Tuning an antibody Fv against a VapC ribonuclease

The site on this target, a VapC toxin family PIN domain ribonuclease from Planctomycetia, posed a mixed chemical problem. Greasy side chains lay beside charged ones and stretches of loop backbone, so a binder had to cover hydrophobic surface without stranding polar groups.

Target: MRLLLDTNRYGDVVNRDREVIERLQVATEVWLPLVVLGEIRAGFALGSRRSKNERRLAEFLQFQGVGVLLPDEETARHYAEIAADLRRQGSPIPTNDIWIAAQALQHNLTLDTRDEHFRKVPGLKLWKA

Starting Fv: VH: EVQLQQSGPELVKPGASVKISCKASGYITIFDLINWMKQSPEKSLEWIGEINMNRGTTTDNQKFKAKATLTVDKSSSTAYMQLKSLTSEDSAVYYCARNPIFYWGQGTSVTVSS VL: DIVLTQSPASLAVSLGQRATISCRASESVFKYGKEKLQWYQQKPGQPPKVLIYAASKLDSGVPARFSGSGSGTDFSLNIHPVEEDDIAMYFCQQLVKYPYTFGGGTKLEIK

Modelled complex:
Amino acid sequence: MRLLLDTNRYGDVVNRDREVIERLQVATEVWLPLVVLGEIRAGFALGSRRSKNERRLAEFLQFQGVGVLLPDEETARHYAEIAADLRRQGSPIPTNDIWIAAQALQHNLTLDTRDEHFRKVPGLKLWKA
Amino acid sequence: EVQLQQSGPELVKPGASVKISCKASGYITIFDLINWMKQSPEKSLEWIGEINMNRGTTTDNQKFKAKATLTVDKSSSTAYMQLKSLTSEDSAVYYCARNPIFYWGQGTSVTVSS
Amino acid sequence: DIVLTQSPASLAVSLGQRATISCRASESVFKYGKEKLQWYQQKPGQPPKVLIYAASKLDSGVPARFSGSGSGTDFSLNIHPVEEDDIAMYFCQQLVKYPYTFGGGTKLEIK
């Protein structure tokens, strides 16, 4: 199982959510999109425990099979198709969520998220309980 | 607070088998994998393979596939490595280590002598 | 298999001077957005201890006189200033591709 996490799911790992942890323990790959990394670190900048939180993130990223996904021109093509489809549906989602979905489609990853916005993206694999 | 406790030293005769244990304690969030390494008397290090503590699935170094068998007892959080058909070339210190290969056991010395 | 070539095999350095150990990989060790290379120190009778991960990041509690550098295929471990406590074997390991191979090791001595 090859997973892509959103910001809230990273939070669930930090908070030791049992179901999320068990899922990650059997995954073969776990990915953070760059925009998710940005959202996580923006949260650190607003809080009082920045250096502890940065160290925890660095340790998480050192596990075998854990990585960060950088967008490229192919990501932008997926972004454009998703954005157009959502506009035709009349169902816009936040811009960062479009980038997350684009990377999930580009790399054929299962998105692990609590956000129901993503159900509106055609062809997107979502983790189901 | 992750700890790995290995079984004690083994002195064995050529042709015998030995089973080394590695008991894991402490919390780890993802990819609960135990890796096994061999260190020869000349200090060279070799990776033998890894086992998933939850699934029991292995990834083996082909060099050691006929020599080493990796297993796990999930209920006791203990990984095992069995070495078979021992020769003097198998005399070494064997280590287990937990992903991300930061937490090493104390090592198990295996001496094969006639 | 990725071959890691460590040099020198043995190094004698005066106290307070710089020691430099090289590790060259037969192919890139870059994956998951990072250099999947670790450096270890091993003293007699002890398991290897991680010094550097991701090629350049100090593990917790490791003195700042240790540093790692390099990318792709060429990596170095630097110790400056060298202290008596640094007498040990040093190894590099790649964690990018199975089997997770090690360098041949470097023995550091004080002259």

All structures and outcomes here came from computer prediction, and none was measured at the bench. Numbering runs sequentially along each chain. Binder residues are marked heavy or light, and unmarked residues belong to the target.

At the start, heavy I30, F31 and P100 gathered around target F63, while light Y32 lay against W31 and G65 through G67. Each candidate was compared with the baseline, the best design up to that point.

Candidate 1. Light L95I/Y100G was predicted to be affinity-neutral. Both CDR-L3 residues had only grazed target Q64. The isoleucine made a backbone hydrogen bond to it, while the glycine had no lasting contact. The lost ring had apparently contributed little, and the baseline stayed.

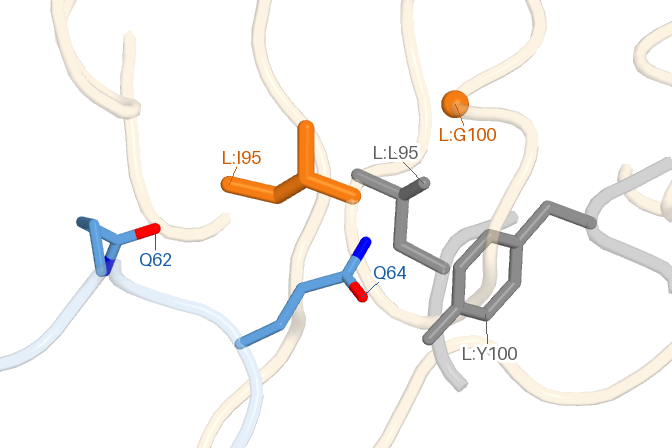
Light L95I/Y100G near target Q62 and Q64, with old side chains gray, new ones orange and target residues blue. These views use one predicted model apiece and draw its polar contacts as dashes; some don't hold up in repeat predictions, and the text doesn't count them.

Candidate 2. Introducing heavy Y27G/light Y32R lowered predicted binding. Heavy Y27 in CDR-H1 had rested against target R16, and light Y32 in CDR-L1 had covered the W31 patch. The variant could not be docked with confidence, so its contacts were unknown. Removing two aromatic faces at once was a plausible cause.

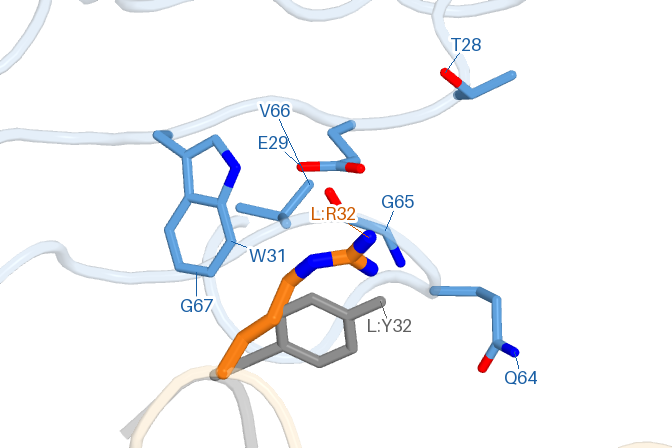
Light Y32R beside target E29, W31 and G65 through G67.

Candidate 3. With heavy F31V/light Y32K, modelled engagement faded. Again no reliable binding arrangement emerged. Valine offered less reach than the phenylalanine that had touched target F63 and V66, and lysine replaced a flat ring with a flexible, charged chain. Both this pair and the last removed the light 32 ring, suggesting that it mattered, though neither tested it alone.

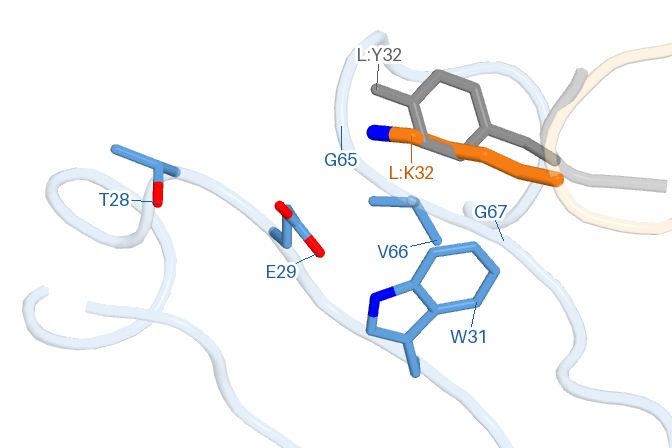
Light Y32K beside target E29, W31 and G65 through G67.

Candidate 4. I'd call heavy I101M/light Y32F a predicted winner. In CDR-H3, heavy I101 had lacked a stable contact, whereas the longer methionine reached target E59, as did neighboring heavy P100. Light F32 kept all the tyrosine's packing, so the hydroxyl looked dispensable. The credit could not be divided, and both swaps entered the baseline.

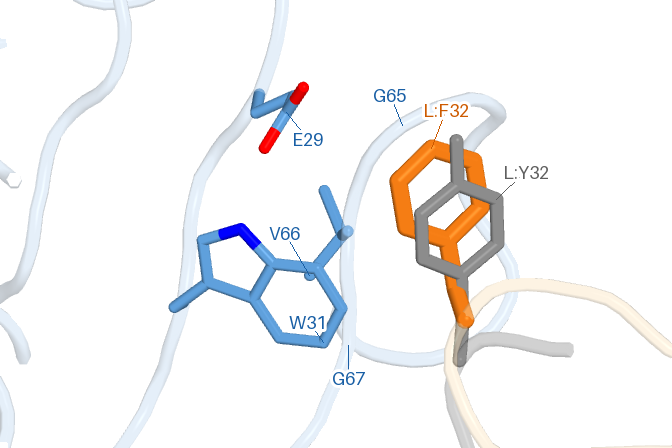
Light Y32F against target W31 and G65 through G67.

Candidate 5. With light G33N/V96A in place, computed binding was stronger than for the baseline. Light G33 had made no consistent contact, but asparagine hydrogen-bonded to the backbone of target V68, and light F32 extended its packing to E29. In CDR-L3, light A96 only brushed Q64, losing the valine's backbone hydrogen bond. An amide suits exposed strand backbone, which may have outweighed that loss. Both swaps were carried forward.

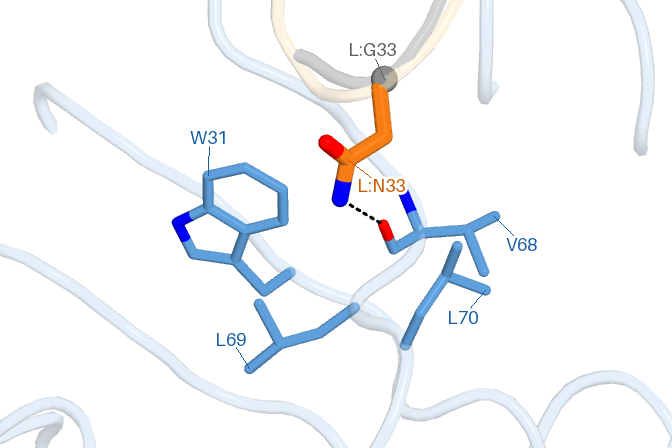
Light G33N near target W31, V68 and L70.

Candidate 6. Under heavy N52P/Y103F, predicted affinity went down. Heavy 52 in CDR-H2 skimmed target Q25 either way, and nearby heavy N54 gained a hydrogen bond to it. Heavy Y103 had leaned on R55 and E59 and hydrogen-bonded to E59, but phenylalanine kept only the R55 packing. The missing hydroxyl was a reasonable suspect, though proline could also have strained its loop.

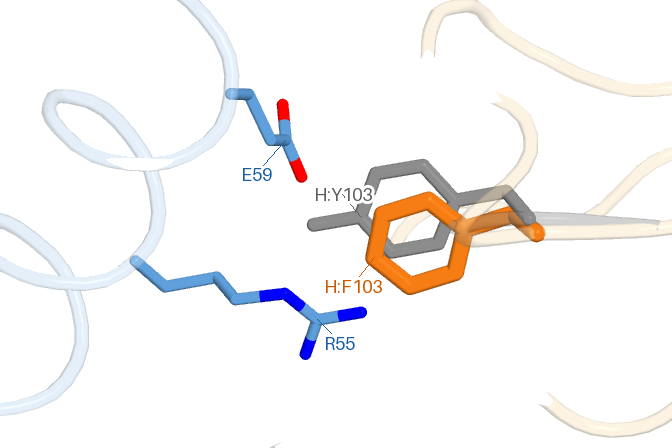
Heavy Y103F beside target R55 and E59.

Candidate 7. Heavy Y27L/light S60T came out as an affinity-neutral change in the prediction. Heavy Y27, which in this baseline hydrogen-bonded to target R56, became a leucine that hardly reached R16. Heavy T29 lost its backbone hydrogen bond to R16, and heavy D32 lost its salt bridge there. Light 60 in CDR-L2 stayed marginal at R55, while light K34 gained a bond to the V66 backbone. The lost contacts seemed expendable or compensated, and neither swap was kept.

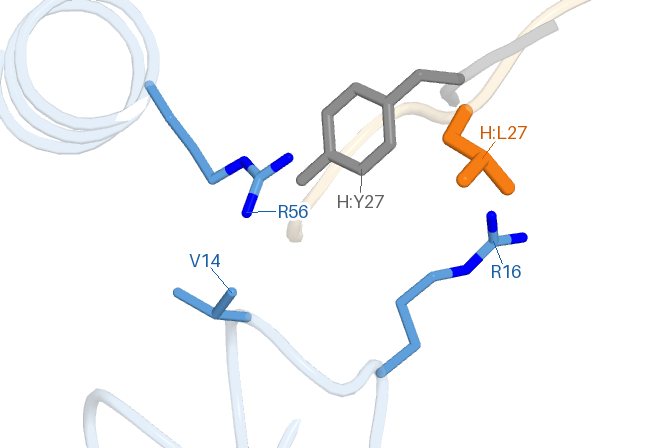
Heavy Y27L near target R16 and R56.

Candidate 8. Introducing heavy F102H and light Y53F/S60D reduced modelled binding. Heavy 102 traded packing on target E59 for a hydrogen bond to R55, and light D60 settled against R55 without a salt bridge. Framework residue light 53 kept A58 but lost Q62 along with its hydroxyl. Heavy I30 gained contacts with L24 and Q25, while heavy T29 and D32 let go of R16. Thinner coverage of the E59 and Q62 helix face may have been the cost.

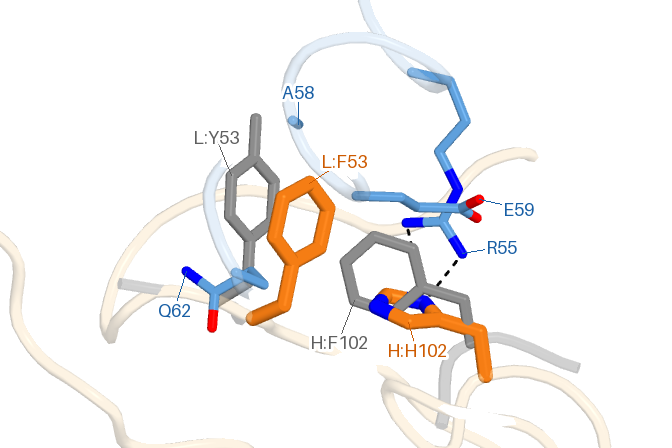
Heavy F102H/light Y53F along target R55, A58, E59 and Q62.

Candidate 9. With heavy F102H/light F32Y, predicted engagement weakened. The histidine again left target E59, this time touching and hydrogen-bonding to Q62. The restored tyrosine held W31 and G65 but not E29 or V66. Light K34 gained a bond to the V66 backbone, but light K36 lost one to the Q62 backbone, and heavy D32 and L33 lost R16 and F63, respectively. Both histidine candidates fell behind, hinting that heavy 102 preferred a nonpolar ring.

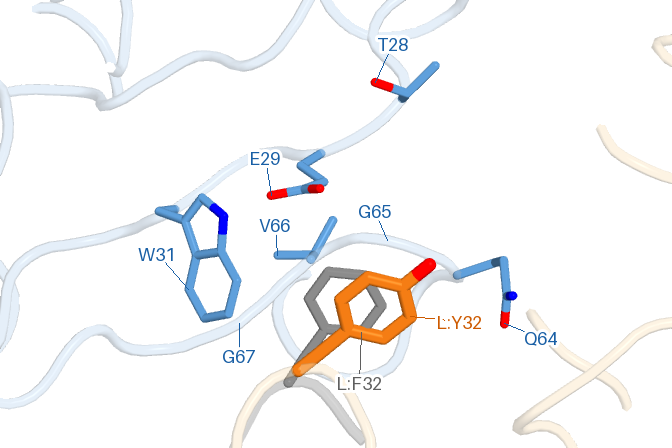
Light F32Y beside target E29, W31, G65 and V66.

Candidate 10. I'd call heavy P100L/Y103W a predicted loser, by a wide margin. Leucine contacted target Q62 and F63, where proline had contacted E59 and Q62. Tryptophan kept the R55 packing and E59 hydrogen bond but lost the E59 packing. These modest shifts did not explain so large a drop. Perhaps CDR-H3 needed proline's rigidity or could not fit the extra bulk.

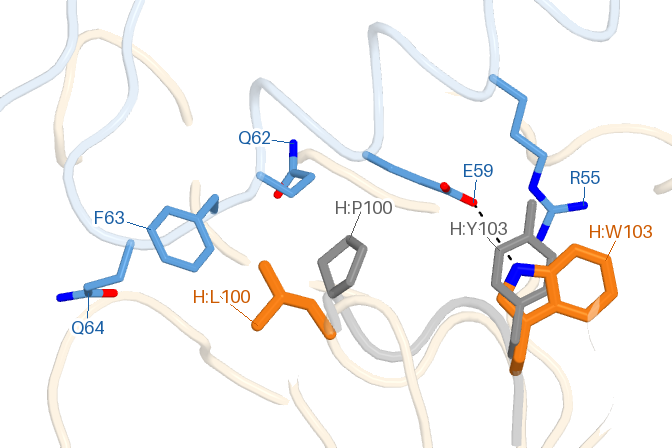
Heavy P100L/Y103W near target R55, E59, Q62 and F63.

Candidate 11. With heavy L33E/N54Q, computed binding was about the same as for the baseline. Heavy L33 had nestled against target F63, whereas glutamate only brushed F63 and Q25. Heavy Q54 lost the asparagine's faint touch on Q25, and heavy T29 and D32 again released R16. Glutamate is a poor partner for a phenyl face, so the tolerance suggested that heavy 33 was peripheral. The baseline stayed.

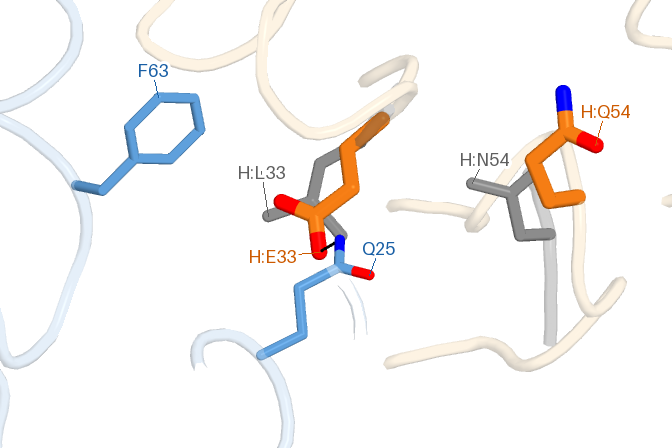
Heavy L33E/N54Q near target Q25 and F63.

Candidate 12. Under heavy I28P/T29P and light K36R, predicted affinity went up sharply. Light K36 in CDR-L1 had hydrogen-bonded to the backbone of target Q62 and F63, and arginine added L61 and V66. Its guanidinium can donate to several carbonyls at once, a good match for the end of a helix.

In CDR-H1, heavy 28 went from grazing R16 to bonding it through the backbone, and heavy 29 kept its own such bond, so the prolines may have stiffened a useful loop shape. Heavy Y27 also engaged R16, and heavy F31 reached I21. Heavy I30, D32 and L33 lost F60, R16 and F63, respectively. All three swaps joined the baseline, their separate contributions unknown.

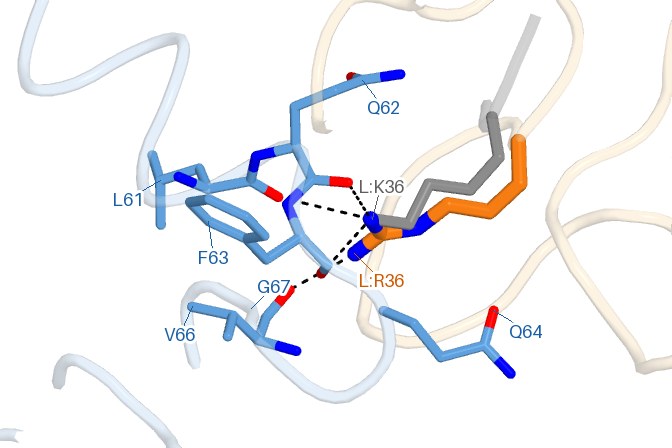
Light K36R beside target L61, Q62, F63 and V66.

Candidate 13. Heavy M101Y/light D59E was an affinity-reducing change in the model. Methionine had lain across target E59 and Q62, but tyrosine found no steady contact, perhaps being too rigid to follow the helix. Light 59 in CDR-L2 advanced from a faint touch to a salt bridge with R55, heavy I30 regained F60, and light K34 bonded to Q62. Those gains apparently did not cover the lost packing.

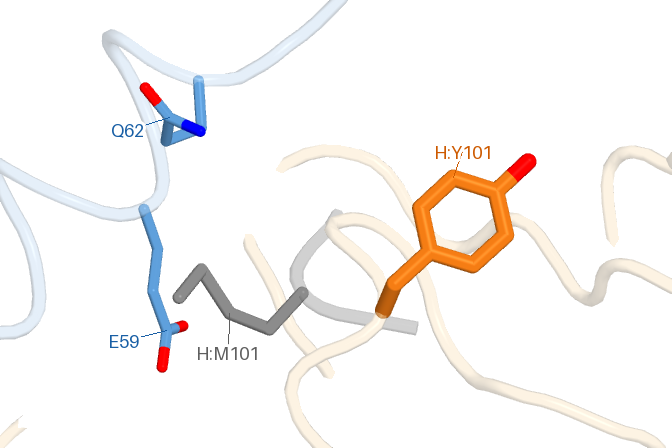
Heavy M101Y beside target E59 and Q62.

Candidate 14. Introducing light N33T/S60L lowered predicted binding. Threonine preserved the hydrogen bond to the target V68 backbone but lost asparagine's contact with L70. Leucine lay against R55, which serine had scarcely reached. The branched threonine may have fitted the strand less well, or leucine may have suited its charged surroundings poorly.

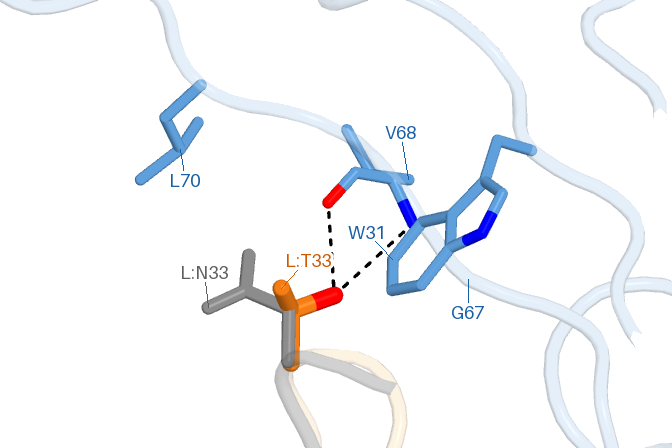
Light N33T near target V68 and L70.

The best design was candidate 12, carrying heavy I28P/T29P/I101M and light Y32F/G33N/K36R/V96A. Its interface was modelled with confidence, and its predicted binding was far better than the starting Fv's.

Final Fv: VH: EVQLQQSGPELVKPGASVKISCKASGYPPIFDLINWMKQSPEKSLEWIGEINMNRGTTTDNQKFKAKATLTVDKSSSTAYMQLKSLTSEDSAVYYCARNPMFYWGQGTSVTVSS VL: DIVLTQSPASLAVSLGQRATISCRASESVFKFNKERLQWYQQKPGQPPKVLIYAASKLDSGVPARFSGSGSGTDFSLNIHPVEEDDIAMYFCQQLAKYPYTFGGGTKLEIK

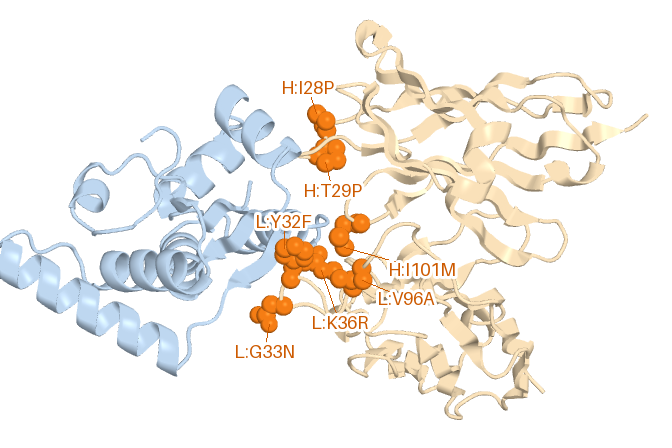
The final complex, with the target pale blue, the binder pale orange and side chains that differ from the start as orange spheres.

What did this target want? Since swaps always came in groups, the preferences were inferences. In the light chain, the predictions favored phenylalanine at 32 against target W31, asparagine at 33 for the V68 backbone and L70, and arginine at 36 for the backbone from L61 to V66. In the heavy chain, they favored Y27, P28 and P29 around target R16, with hydrophobic I30 and F31 covering the patch around I21, the latter reaching F63. Along the target's R55 to Q62 helix, they favored compact heavy P100, flexible M101, nonpolar F102 and hydroxyl-bearing Y103.

The predictions argued against a positive charge at light 32, histidine at heavy 102, bulkier residues in CDR-H3, and giving up packing on E59 and Q62 for new contacts with R55.